# Changing an antibody Fv against a bacterial DUF5615 protein

The target is a bacterial DUF5615 domain-containing protein: MLRLLSDENFNGDIVRGLFLRQPDLDLLRVQDVGLRKVDDQEILDWATSNGRILLTHDRATMPDFAYERLSQGQQMSGLFVINDRMPVRQVIDELLLLIDCSEQDEWKGIVLYLPL

The starting binder is an antibody Fv: VH: EVQLVQSGAEVKKPGSSVKVSCKASGYTFSNFAIHWVRQAPGQGLEWIGEIFIKIDYTKYNQKFKDRATLTVDKSTSTAYMELSSLRSEDTAVYYCAREEYDGYYYSYLVWGQGTLVTVSS VL: DIQMTQSPSSVSASVGDRVTITCKASQSISNYLAWYQQKPGKSPKLLIYKTNNLASGVPSRFSDSGSGTDFTLTISSLQPEDFATYFCQQYDDFPWTFGGGTKVEIK

The site is largely helical. Target R16 forms salt bridges with VH E50 and E99, while CDR-H2 covers nearby target residues, including D13, V15, F19 and L20. CDR-H3 reaches target R21, and VL meets target R89.

Numbering runs sequentially along each chain, not by an antibody scheme. All structures and binding outcomes here are computed predictions, not measurements.

## VH I53A and VL F94W

The starting binder receives VH I53A and VL F94W, and predicted binding improves. VH 53 makes no stable target contact before or after. At VL 94, tryptophan lies against target D13 and R16, as phenylalanine did. Its larger ring may cover them better, though either change could be responsible. This design becomes the current lead.

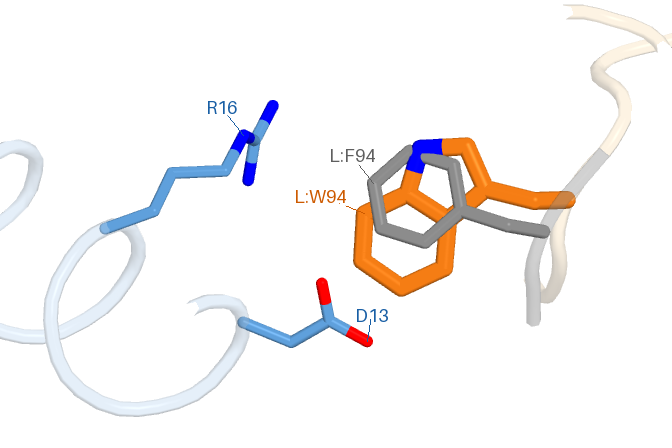
VL F94W beside target D13 and R16, with the old side chain gray, the new one orange and target residues blue. Only one of the repeated predictions is pictured each time, with dashes for its possible hydrogen bonds; a bond that most other predictions lack is treated as absent in the text.

## VH I55L, Y57R, Y106A and VL Y32S

If VH I55L, Y57R, Y106A and VL Y32S are applied, predicted binding falls sharply, leaving no reliable bound structure. In the current lead, VH I55 nestles against target V15, R16, F19 and R29, and VH Y57 hydrogen-bonds to target D13. Arginine at VH 57 might be repelled by target R16, among other possible causes.

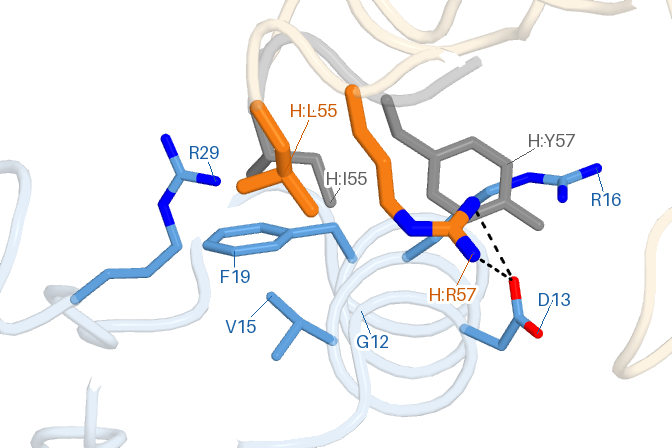
VH I55L and Y57R near target D13, R16, F19 and R29.

## VH F52D, D56Y and VL Y32L, W96S

With VH F52D, D56Y and VL Y32L, W96S installed, the Fv is predicted to be a far weaker binder, and its placement is uncertain. VH F52 normally rests on target R16, F19 and L20. Aspartate would put a charge against that partly hydrophobic surface, a plausible contributor to the loss.

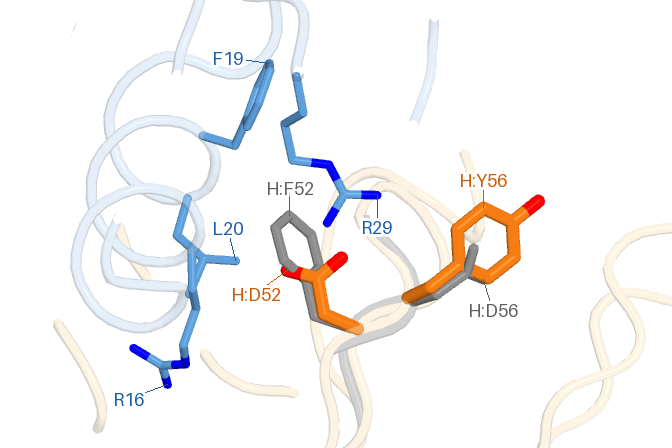
VH F52D and D56Y, overlaid on the earlier pose, with target R16, F19, L20 and R29.

## VH K54Y, Y106W and VL D92Q, W96D

This design carries VH K54Y, Y106W and VL D92Q, W96D, and the predicted outcome is a steep decline. Its contacts cannot be read reliably. The changes remove the charge that pairs VL D92 with target R89, along with VH K54, which hydrogen-bonds to the target P23 backbone. Either loss could matter.

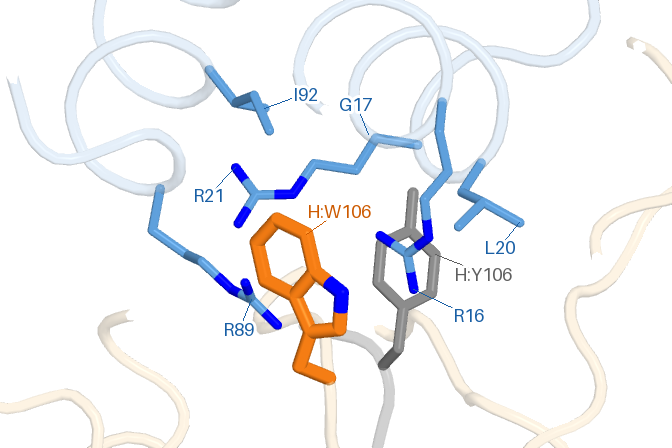
VH Y106W among target R16, L20, R21 and R89.

## VH Y105D and VL W94Y

Apply VH Y105D and VL W94Y, and predicted binding stays about flat. VH D105 keeps tyrosine's contact with target R89 and adds a salt bridge, but sits near the like-charged target D93. VH Y104 gains a backbone hydrogen bond to target R21, while VL Y94 loses most of tryptophan's packing. Gains and losses may cancel, and the current lead stays.

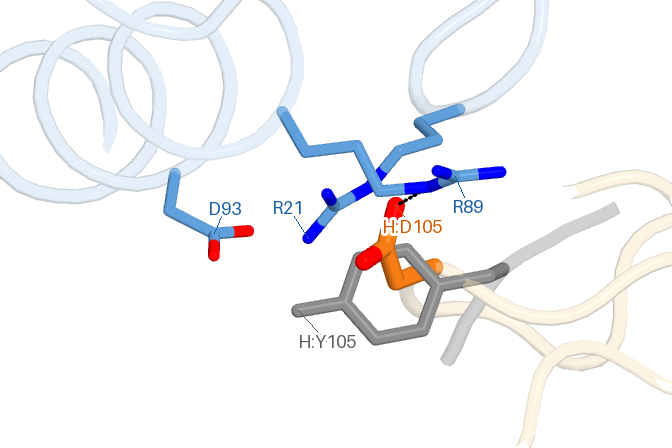
VH Y105D with target R21, R89 and D93.

## VH F32T, E50A, E99Y and VL D92S

With VH F32T, E50A, E99Y and VL D92S in place, the modelled binder is much poorer and has no dependable pose. The current lead uses VH E50 and E99 to pair with target R16, and VL D92 to pair with target R89. Stripping these acids from the arginines is a likely cause.

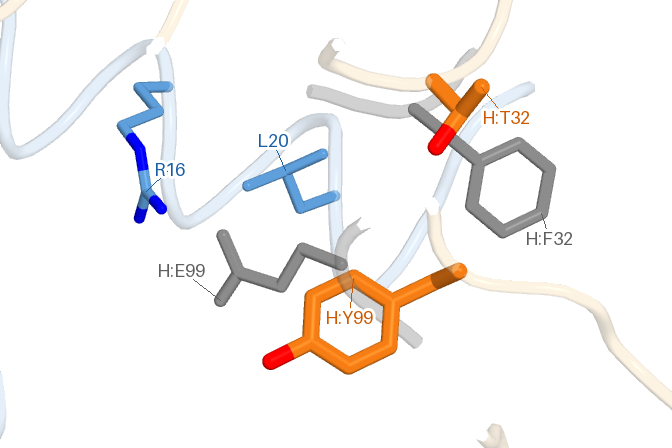
VH E99Y and F32T, overlaid on the earlier pose, with target R16 and L20.

## VH H35D, F52W, Y57D and Y105E

Here VH takes H35D, F52W, Y57D and Y105E, and the result is a large predicted decline. No trustworthy complex emerges. Tryptophan may be too bulky for the space VH F52 fills, and aspartate at VH 57 would face the acidic target D13 where tyrosine offered a hydrogen bond.

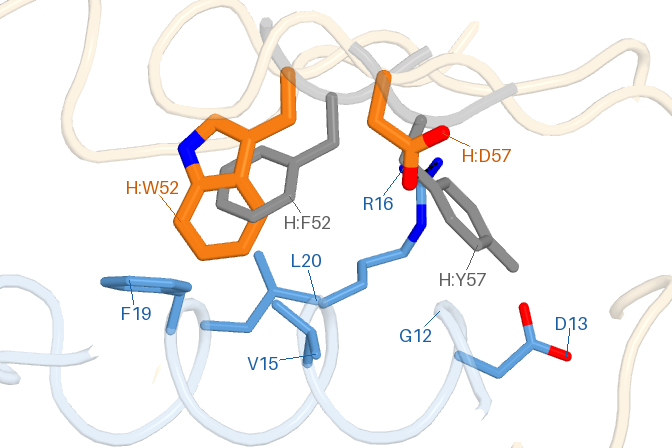
VH F52W and Y57D beside target D13, R16, F19 and L20.

## VH I55E and VL Y32D

If VH I55E and VL Y32D are introduced, expected binding drops steeply and the pose becomes uncertain. Both positions touch target arginines, so acids might seem suitable. But VH I55 also covers hydrophobic target V15 and F19, and VL Y32 lays its ring against target R89. Charge apparently cannot replace that packing.

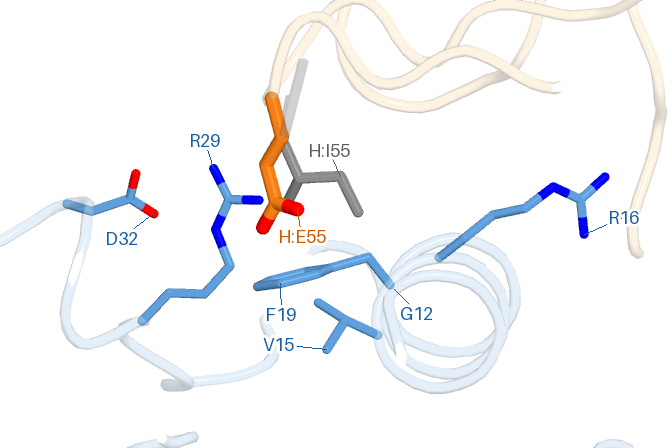
VH I55E, overlaid on the earlier pose, with target V15, R16, F19 and R29.

## VH Y105H and Y106D

With VH Y105H and Y106D installed, the Fv is predicted to be a better binder. VH 105 gives up its packing against target R89, while VH 106, previously without a stable contact, forms a salt bridge to that arginine. The new pairing may explain the gain, though neither change is tested alone. Both enter the current lead.

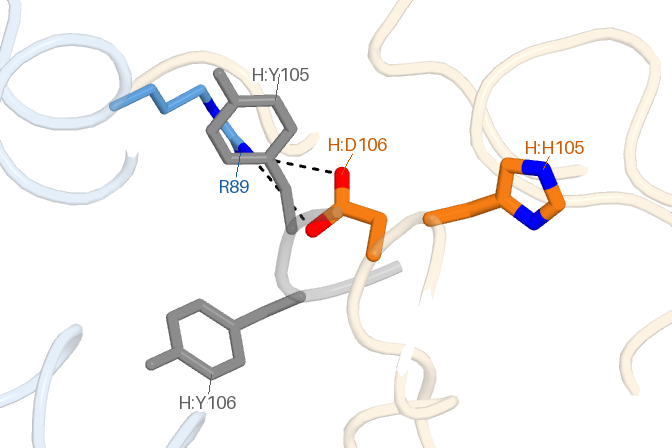
VH Y105H and Y106D near target R89, with the old binder overlaid on the new pose.

## VH Y101D and VL Y91A

The changes are VH Y101D and VL Y91A, and predicted binding is essentially unchanged. VH Y101 leans on target R21, whereas aspartate only grazes target L20 and R21. VL 91 hydrogen-bonds to target R89 through its backbone, so alanine keeps that bond. This design is set aside.

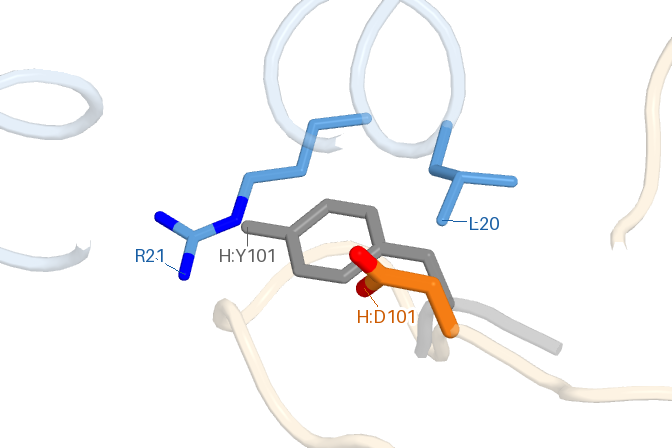
VH Y101D beside target L20 and R21.

## VH Y57N, E99D, Y101Q and VL Y32N

Apply VH Y57N, E99D, Y101Q and VL Y32N, and computed binding plunges, with no credible pose. Small polar groups replace rings that cover target G12, D13, R16, R21 and R89. VH E99D keeps its charge but may be too short to reach target R16.

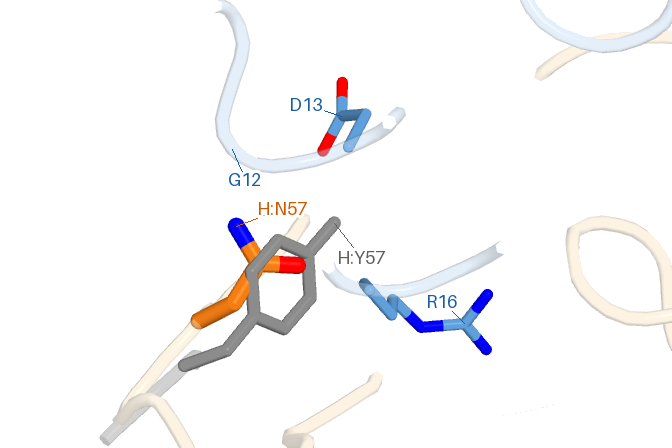
VH Y57N with target G12, D13 and R16.

## VH I55D, Y57Q, D106E and VL Y32Q

Carrying VH I55D, Y57Q, D106E and VL Y32Q, the binder is predicted to be far inferior, and its new contacts are unclear. VH D106E preserves the charge facing target R89. The other changes replace hydrophobic or aromatic packing with polar groups, making them the likelier culprits.

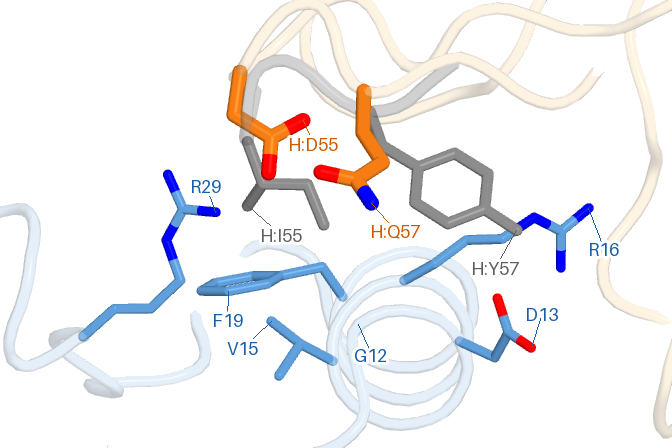
VH I55D and Y57Q, overlaid on the earlier pose, with target D13, V15, R16 and F19.

## VH N31Y and F52Q

VH receives N31Y and F52Q, and predicted binding suffers a large decline. The Fv cannot be placed reliably. Glutamine probably covers target F19 and L20 less well than phenylalanine, although tyrosine could also crowd target P23, which VH N31 touches.

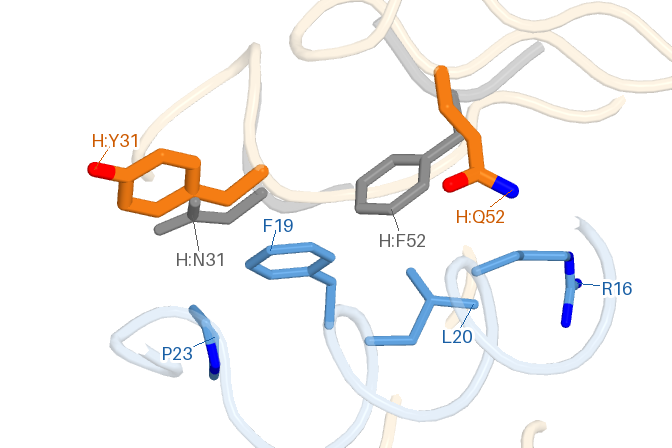
VH N31Y and F52Q, overlaid on the earlier pose, with target R16, F19, L20 and P23.

## VH F32R, F52Y, I55W and Y57F

If VH F32R, F52Y, I55W and Y57F are applied, modelled binding goes far down, without a convincing pose. The changed CDR-H2 positions are all aromatic, so rings alone seem insufficient. Tryptophan may overfill the space at VH 55, and VH F57 lacks tyrosine's hydroxyl for bonding to target D13. VH R32 also brings charge near target L20.

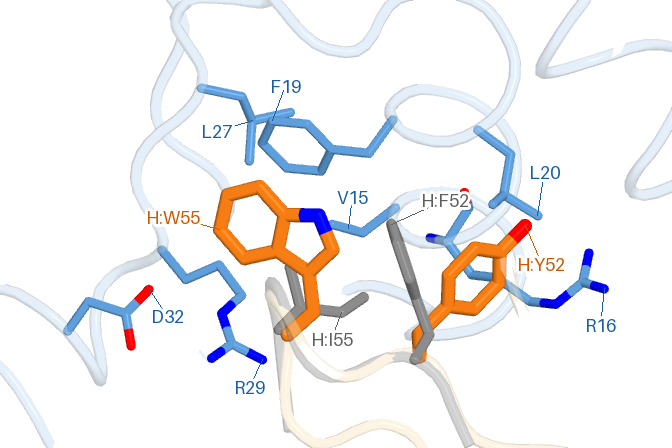
VH I55W and F52Y, overlaid on the earlier pose, with target V15, R16, F19, L20 and R29.

## VH S30E, F32Y, Y108F and VL Y91A

With VH S30E, F32Y, Y108F and VL Y91A installed, the Fv is a superior binder in the prediction. The changed residues' own contacts do not explain it: VH 30 and 108 still lack stable contacts, VH 32 still brushes target L20, and VL 91 keeps its backbone bond to target R89.

Elsewhere, VH D106 gains a salt bridge with target R16, and VH A33 loses its packing against target L20, suggesting a small rearrangement. All these changes join the current lead.

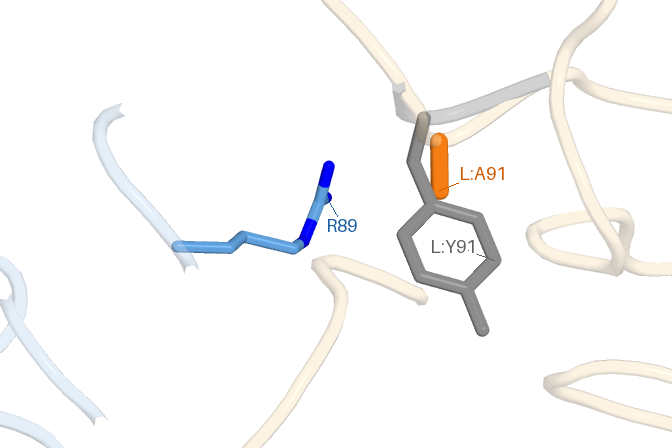
VL Y91A beside target R89.

## VH I55Q and K59Y

The binder takes VH I55Q and K59Y, and the predicted outcome is a severe decline with an unresolved pose. Glutamine puts a polar group where isoleucine meets target V15 and F19, and tyrosine cannot keep the salt bridge from VH K59 to target D13. Either may contribute, and neither is kept.

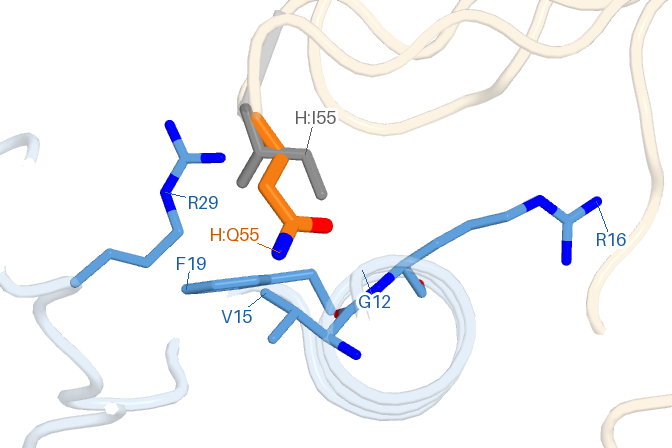
VH I55Q, overlaid on the earlier pose, with target V15, R16, F19 and R29.

## The resulting design

The best design combines VH S30E, F32Y, I53A, Y105H, Y106D and Y108F with VL Y91A and F94W. It is predicted to bind far better than the start, through a confidently modelled interface.

Its sequence is: VH: EVQLVQSGAEVKKPGSSVKVSCKASGYTFENYAIHWVRQAPGQGLEWIGEIFAKIDYTKYNQKFKDRATLTVDKSTSTAYMELSSLRSEDTAVYYCAREEYDGYHDSFLVWGQGTLVTVSS VL: DIQMTQSPSSVSASVGDRVTITCKASQSISNYLAWYQQKPGKSPKLLIYKTNNLASGVPSRFSDSGSGTDFTLTISSLQPEDFATYFCQQADDWPWTFGGGTKVEIK

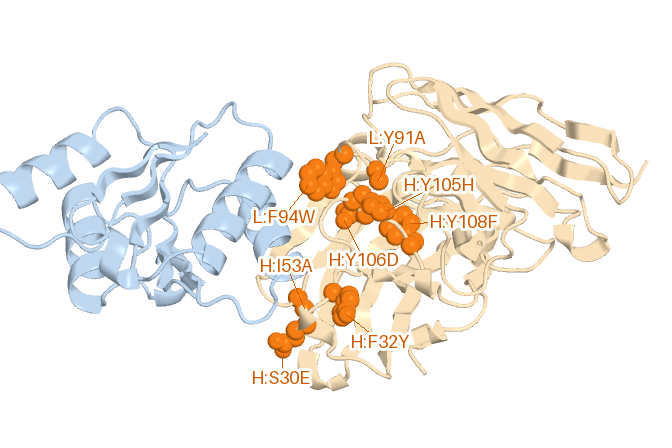
The whole final complex, with the target pale blue, the binder pale orange and side chains that differ from the start as orange spheres.

## What this target wants

The predictions favor acids placed around the target's arginines: VH E50, E99 and D106 at target R16, and VL D92 at target R89. Aromatic rings accompany them, with VL W94 against target D13 and R16, and VL Y32 against target R89. VL 91 bonds through its backbone and can be small.

They also favor preserving the contact face of CDR-H2. That means hydrophobic VH F52 and I55 over the patch formed by target V15, F19 and L20, VH Y57 and K59 as partners for target D13, and VH K54 reaching the target P23 backbone.

Avoid trading that packing for polar groups or extra bulk, or removing the acids around target R16. Every design that alters VH 52, 55, 57 or VL 32 is predicted to bind far worse, although always with other changes present. The predicted gains come from keeping this core and adjusting its surroundings, including CDR-H3 and CDR-L3.